# Shaping a nanobody against a MoaD/ThiS family protein

The target is a MoaD/ThiS family protein from Gammaproteobacteria.

Target sequence: MTTVTVRIPSPLRSHADGQAELTVSGATVGEILVELARRYPALGQRLLTPEGAVRPYVNLFVGERNLNALAGLDTPLQGGEVISVLPAVAGGQRGKGIRRA

Starting nanobody, numbered sequentially along the chain: QVQLVESGGGLVQPGGSLRLSCAASRSIRNTVQVGWYRQAPGKERESVASHLYSRLEMYADSVKGRFTISRDNAKNTVYLQMNSLKPEDTAVYYCTTRYPGQSRLSWGQGTQVTVSS

This is the structural model for those sequences.
Amino acid sequence: MTTVTVRIPSPLRSHADGQAELTVSGATVGEILVELARRYPALGQRLLTPEGAVRPYVNLFVGERNLNALAGLDTPLQGGEVISVLPAVAGGQRGKGIRRA
Amino acid sequence: QVQLVESGGGLVQPGGSLRLSCAASRSIRNTVQVGWYRQAPGKERESVASHLYSRLEMYADSVKGRFTISRDNAKNTVYLQMNSLKPEDTAVYYCTTRYPGQSRLSWGQGTQVTVSS
């Protein structure tokens, strides 16, 4: 069973019972996200479109690497990774809202 | 390459029900996505329902509470139960799948659903 930590940014914590971090099982990033959405439907609505794609206002990192520089939602997980959920557009190109590719 | 064949479409009165079936030519057990799209005349295709990683069902707001996606992995078949049909549900309905590693959906040929008084 592949277990990872998902870090939830402050604006979304009310949708995850106030938690900053969640332990989630899944073999790929996509499995992690859909399991989060199953457990916390309001969080899921903020992360995924009905088509199952990541919302454009959300960016995901596996460790230091942007998901877009990996295999997207099919990115495999080995266990023990930290997945960070970050807003995609927060204050222009040079701020923390800029996503690394 | 998966082939998808939809069936179960037809003409139905408003308030009626239909069940669409989609037979897949290979196992759907390992799909990352199965789903249904529709295209009404003069409109773009839109997602109707998705079943993601066999864990999560997602629906367009316009069909929530009325439509249910389901699957039978042993029969390699995806279903869409459509209840309380409205004229605005009239469209060609397409079954879709995506397997790990694919960037694009595979599509069936579609089945016509017509809801008319």
């Amino acid at each position: 069973m592949t277990t990872v930590t998902v870090r939830i940014p402050s604006p979304l914590r009310s949708h995850a019972d106030g938690q900053a971090e969640l332990t989630v099982s899944g073999a790929t990033v996509g499995e992690i996200l859909v399991e989060l959405a199953r457990r916390y439907p309001a969080l899921g609505q903020r992360l995924l479109t009905p088509e199952g794609a990541v919302r454009p206002y959300v960016n995901l990192f596996v460790g230091e690497r942007n998901l877009n520089a990996l295999a997207g939602l099919d990115t495999p997980l080995q266990g023990g990774e930290v997945i960070s959920v970050l807003p995609a557009v927060a204050g222009g190109q040079r701020g923390k809202g800029i996503r690394r590719a | 390459q998966v082939q998808l064949v939809e069936s179960g479409g037809g003409l139905v009165q408003p308030g009626g029900s239909l069940r669409l079936s989609c037979a897949a030519s290979r196992s759907i057990r390992n799909t990352v996505q199965v789903g249904w799209y529709r295209q009404a005349p003069g409109k773009e295709r839109e997602s109707v329902a998705s079943h993601l990683y066999s864990r999560l069902e997602m629906y367009a707001d316009s069909v929530k509470g009325r439509f249910t996606i389901s699957r039978d992995n042993a029969k390699n078949t995806v279903y869409l139960q459509m209840n309380s049909l409205k004229p605005e549900d009239t469209a060609v309905y397409y079954c879709t799948t995506r397997y790990p590693g694919q960037s694009r959906l595979s599509w069936g040929q579609g089945t016509q659903v017509t809801v008319s008084s």

Nothing here is measured in a lab: the structures and the effect of every edit are computed predictions.

## The edges of CDR1 and CDR3

What is your call on N30D+Q102E: keep, cut or indifferent? Indifferent; predicted binding is about flat, and the starting nanobody remains the working design. Binder position 30, in CDR1, has no lasting contact with the target as either Asn or Asp. In CDR3, Gln102 only grazes the target's Asp74, and Glu102 gives up even that. Both edits add negative charge, probably too far from the interface to matter.

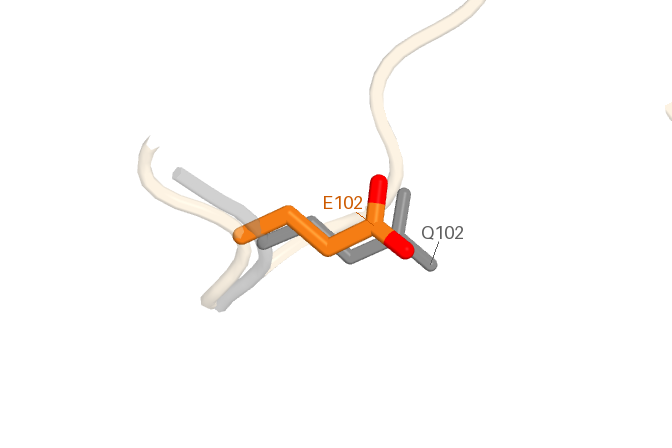
Close-up of Q102E, with the old side chain gray and the new one orange; target residues, blue in other close-ups, are too distant to be drawn. Each close-up shows one of several predicted models, with close polar atoms joined by dashes; the discussion ignores those that don't recur across predictions.

With R29S+T31A, is the binder predicted to become less sticky toward the target? No, it is modelled as about equally sticky, and the edits are set aside. Neither CDR1 position holds on to the target before or after. Elsewhere, binder Ser50 loses its hydrogen bond to the backbone of target Pro50, and binder Leu52 leaves target Gly52, at no evident cost.

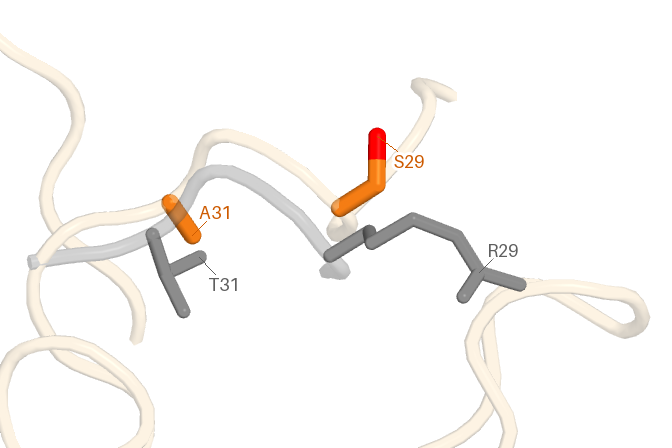
Close-up of R29S+T31A, with no target residue near enough to be drawn.

## CDR2 across the target's helix and loop

Does S50N+M58E undermine what the working design already does well? Yes, predicted binding falls sharply, and the pair is dropped. Binder Ser50 hydrogen-bonds to the backbone of target Pro50, while binder Met58 lies against the target's Leu48, Thr49 and Pro50. The variant cannot be placed reliably, so its contacts are unknown. Burying a charged glutamate on that largely nonpolar patch is a plausible penalty, though the larger Asn50 may contribute.

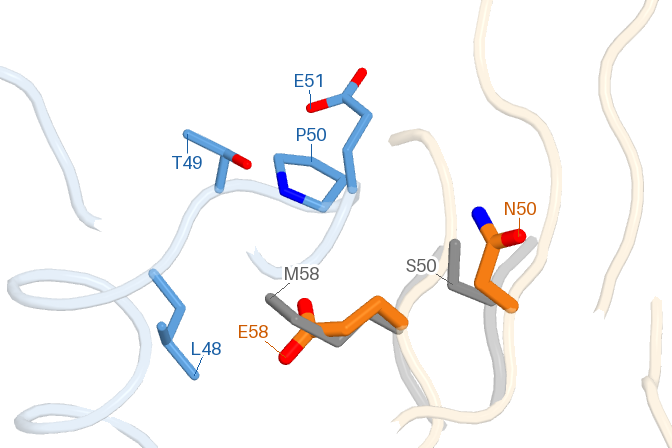
S50N+M58E laid onto the earlier design's pose, beside target Leu48, Thr49, Pro50 and Glu51.

What do you predict R55H+M58N does to complex formation? It is predicted to be strongly disfavoured, so the working design stands. Binder Arg55 forms salt bridges with the target helix at Glu31 and Glu35, rests on its Val34, and hydrogen-bonds to the backbone of target Ser25. No dependable arrangement emerges for the variant. Histidine is shorter and mostly uncharged, and asparagine lacks methionine's greasy reach, so either edit could be responsible.

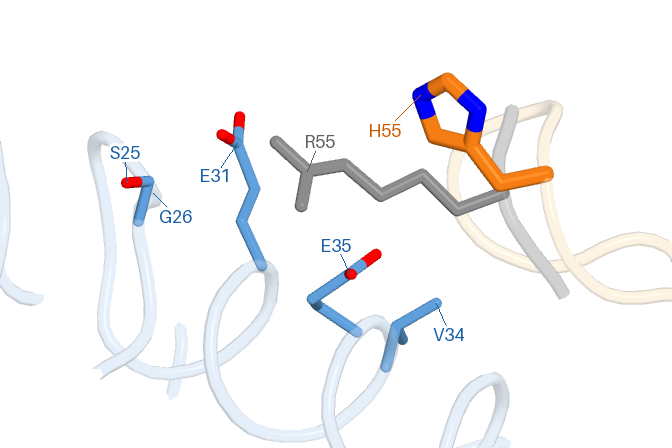
Close-up of R55H with target Ser25, Glu31, Val34 and Glu35.

Does Y53A+R55Q lose or gain predicted affinity relative to the working design? It is predicted to lose a great deal, and is discarded. Binder Tyr53 covers Gly30, Glu31 and Val34 on the target helix, where glycine's lack of a side chain leaves room for a flat ring. Alanine offers little such cover, and neutral glutamine cannot replace the salt bridges of Arg55. Both losses may matter, but the variant's position on the target is too uncertain to show new contacts.

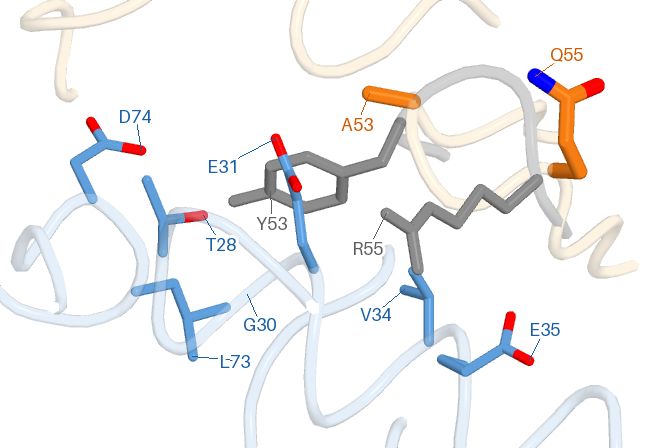
Y53A+R55Q laid onto the earlier design's pose, near target Gly30, Glu31, Val34 and Glu35.

Is R55K+P100M one to keep, one to cut, or a matter of indifference? Keep; predicted binding improves, and both edits enter the working design. Binder Lys55 retains the contact with target Val34 and the salt bridge to Glu35, while giving up arginine's links to target Glu31 and Ser25. In CDR3, Pro100 hardly reaches target Asp74, whereas Met100 settles against both Thr28 and Asp74. The longer side chain may add useful packing while lysine preserves the charge, although this step cannot divide the credit.

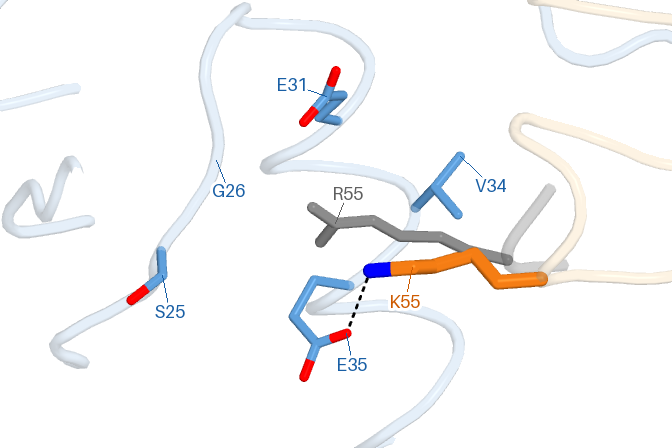
Close-up of R55K with target Ser25, Glu31, Val34 and Glu35.

## Around the target's Pro50 and Glu51

Would you expect S50Y+S54G to make the binder less sticky? Yes, it is modelled as far less sticky, and neither edit is kept. Binder Tyr50 leans on target Pro50 in place of serine's backbone hydrogen bond, and binder position 54 stays out of steady contact. Meanwhile, target Glu51 loses a hydrogen bond from binder Gln33 to its backbone, along with its packing against binder Ser47. The bulky ring may disturb its neighbours, and glycine may also loosen CDR2.

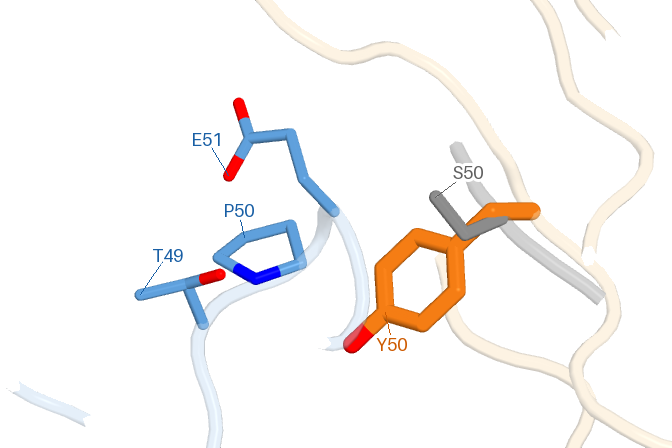
Close-up of S50Y with target Thr49, Pro50 and Glu51.

Does N30G+S50Y undermine the working design's modelled hold on the target? Yes, the prediction is much worse, and the working design is unchanged. Binder Asn30 has no regular target partner to lose, while Ser50 supplies the hydrogen bond to the target's Pro50 backbone. The variant finds no convincing placement. Suspicion falls on fitting tyrosine into these surroundings, though glycine could also alter the shape of CDR1.

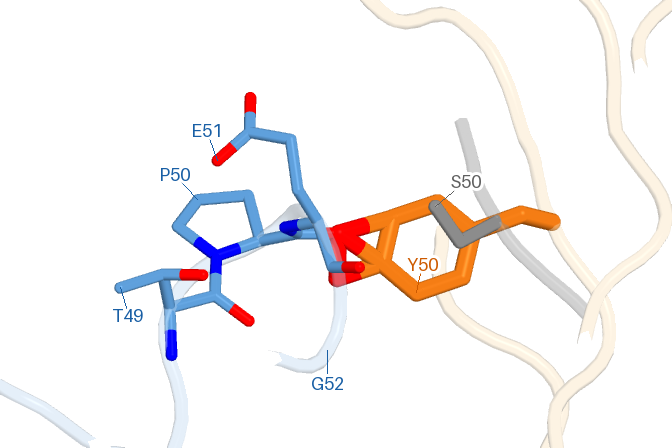
Close-up of S50Y with target Thr49, Pro50, Glu51 and Gly52.

How would S50Y+Q102E affect complex formation? It is predicted to be heavily disfavoured, and the pair is left behind. The edits replace binder Ser50, bonded to target Pro50, and binder Gln102, at the fringe of target Asp74; no trustworthy new contacts can be read. Because Q102E was tolerated in the first step, Tyr50 is the likelier cause in this background.

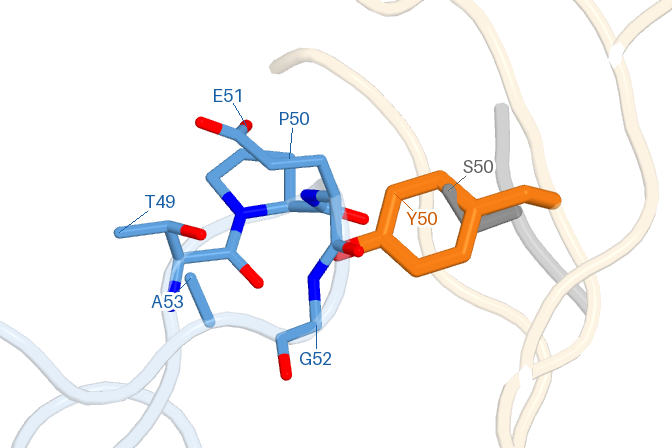
S50Y laid onto the earlier design's pose, beside the target stretch from Thr49 to Ala53.

Is Q33A+S50Y expected to lose or gain affinity? It gains predicted affinity, and both edits join the working design. Binder Ala33 gives up glutamine's hydrogen bond to the backbone of target Glu51 and only brushes that residue. Tyr50 trades serine's hydrogen bond for packing across target Pro50 and Glu51. The binder's framework also contributes: Tyr37 now touches and hydrogen-bonds to target Glu51, and Ser47 meets target Pro50.

Tyr50 fares badly in each variant that retains Gln33, so a reasonable inference is that trimming position 33 makes room for the ring and lets the target loop settle against the framework. Q33A is not tested on its own here, so the gain belongs to the pair.

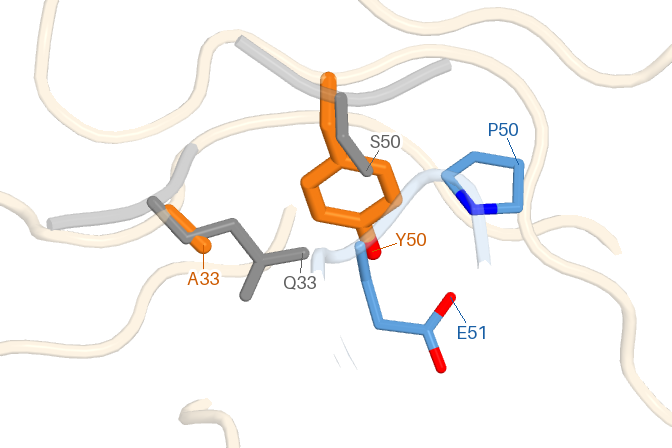
Q33A+S50Y beside target Pro50 and Glu51, with the old binder laid onto the new pose.

How would you call Y50S+M100F: keep, cut or indifferent? Cut; predicted binding worsens greatly. Binder Ser50 recovers the backbone hydrogen bond and still touches target Pro50, but lacks tyrosine's contact with Glu51. Phe100 lies against target Asp74, as Met100 does.

The binder also shifts. Its Ala33 meets target Glu51, and its Arg98 hydrogen-bonds to the backbone of target Glu51 and Gly52. In exchange, Glu51 loses its packing with binder Tyr37 and its hydrogen bond with binder Ser47, and binder Leu52 leaves target Val34. New hydrogen bonds need not mean a better interface. Small residues at both 33 and 50 may leave the site underfilled, though Phe100 could share the blame.

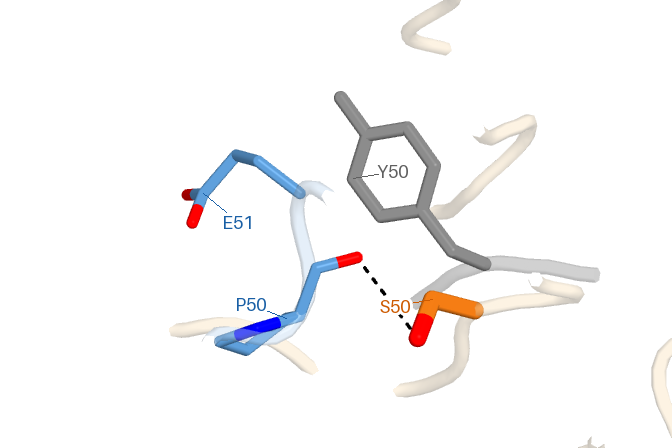
Close-up of Y50S with target Pro50 and Glu51.

## The target's Asp74 patch and helix face

With Y59L+G101A, does the modelled binder become less sticky? Yes, it is predicted to be much less sticky, and the edits are dropped. Binder Tyr59 only skims target Gln45 and Pro50, and Leu59 makes no lasting contact. Binder Ala101 keeps the backbone hydrogen bond that Gly101 makes to target Asp74. These small contact changes do not explain so large a loss.

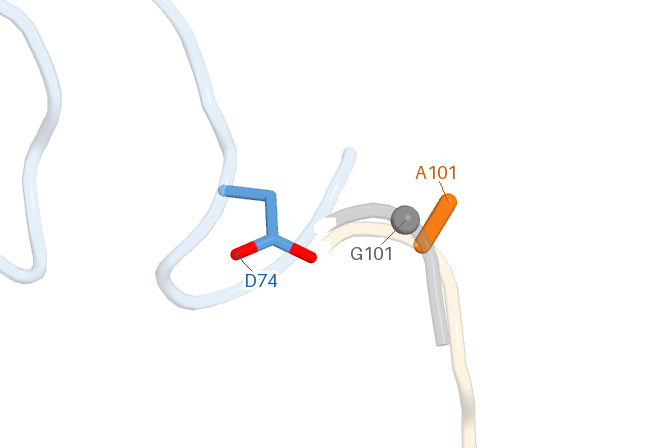
Close-up of G101A with target Asp74.

Does L52P+L56I undermine what the working design has going for it? Yes, computed binding suffers severely, so the working design stays. Binder Leu52 spans target Val34, Glu51 and Gly52, and binder Leu56 sits against Val34, Ala37 and Arg38 on the target helix. The variant has no well-defined bound position. Proline restricts the backbone and may distort CDR2, while isoleucine branches closer to the backbone than leucine and may fit the helix less well.

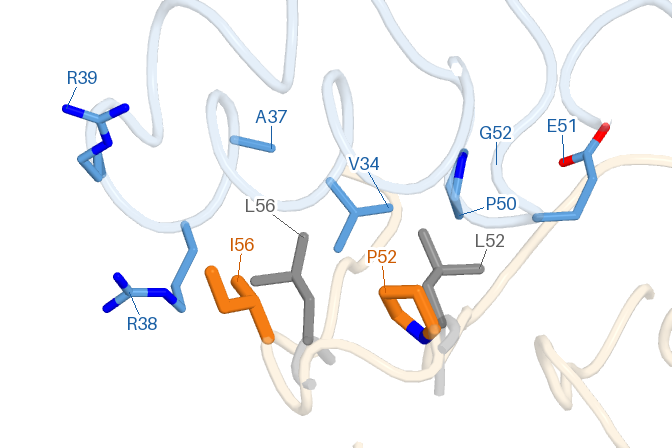
L52P+L56I laid onto the earlier design's pose, near target Val34, Ala37, Arg38, Glu51 and Gly52.

What is your forecast for complex formation with Y53P+S103N? It is predicted to be strongly disfavoured, and neither edit is carried forward. Binder Ser103 has no steady partner, whereas Tyr53 covers target Gly30, Glu31 and Val34. The new contacts cannot be assigned reliably. Losing the ring is a plausible cause, consistent with the earlier variant containing Y53A, although neither step changes position 53 alone.

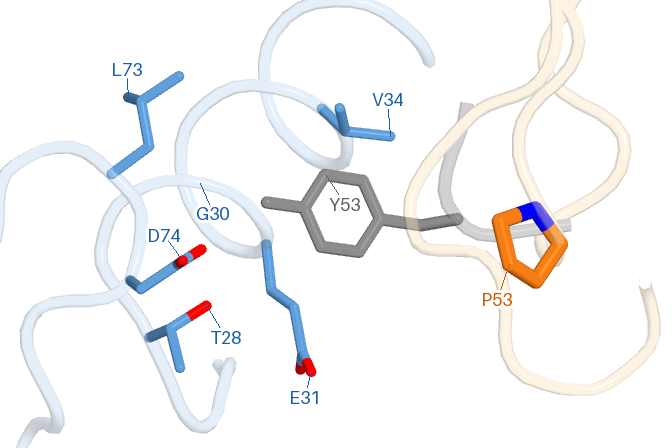
Y53P laid onto the earlier design's pose, near target Gly30, Glu31, Val34 and Leu73.

Does T31A+G101F lose or gain computed affinity? It is predicted to gain, and becomes the working design. Binder position 31 remains out of steady contact. Phe101 preserves the backbone hydrogen bond to target Asp74 and adds packing against that residue, and the salt bridge between binder Lys55 and target Glu35, which had lapsed, reappears. T31A made little difference alongside R29S, so the added aromatic surface is the likelier source of the gain, though this step does not isolate it.

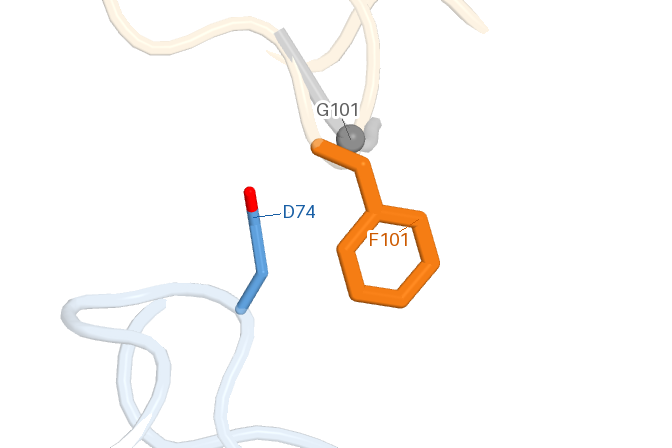
Close-up of G101F with target Asp74.

Where does L52W+L56E belong: keep, cut or indifferent? Cut; predicted binding is far worse. Both binder leucines rest on target Val34, with Leu52 also reaching target Glu51 and Gly52, and Leu56 reaching Ala37 and Arg38. No credible bound arrangement is found for the variant. Tryptophan may be too bulky for the space between helix and loop, and glutamate would bring charge onto a nonpolar patch, even with target Arg38 nearby.

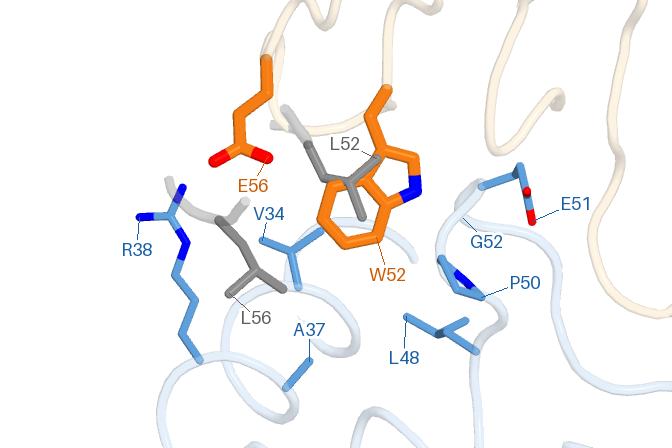
Close-up of L52W+L56E with target Val34, Ala37, Arg38, Glu51 and Gly52.

## The interface as a whole

The best design carries T31A+Q33A+S50Y+R55K+P100M+G101F. It is predicted to bind far better than the starting nanobody, and its interface is modelled with confidence.

Final sequence: QVQLVESGGGLVQPGGSLRLSCAASRSIRNAVAVGWYRQAPGKERESVAYHLYSKLEMYADSVKGRFTISRDNAKNTVYLQMNSLKPEDTAVYYCTTRYMFQSRLSWGQGTQVTVSS

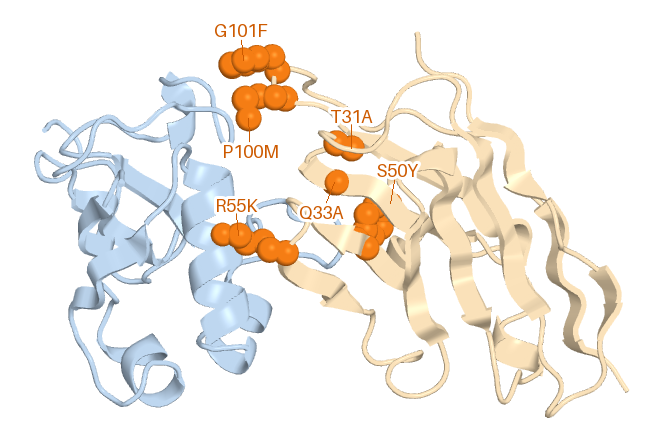
The whole final complex, with the target pale blue, the binder pale orange and the side chains that differ from the start as orange spheres.

Along the target helix, the predictions favour nonpolar cover around Val34: leucines at binder positions 52 and 56, and an aromatic ring at 53. They also favour a long, positive side chain at binder position 55, within reach of target Glu35.

At the target loop from Leu48 to Gly52, they favour binder Tyr50 paired with a small Ala33, a hydrophobic Met58 against target Leu48 and Pro50, and framework hydroxyls from Tyr37 and Ser47 to hydrogen-bond with target Glu51. Around target Asp74, they favour a salt bridge from binder Arg98, packing from Met100 and Phe101, and a backbone hydrogen bond from position 101.

Since the edits come in pairs, the cautions are inferences. The predictions argue against proline at binder positions 52 and 53, great bulk at 52, acidic or polar replacements at 56 and 58, loss of the positive charge at 55, and Tyr50 while Gln33 is still in place.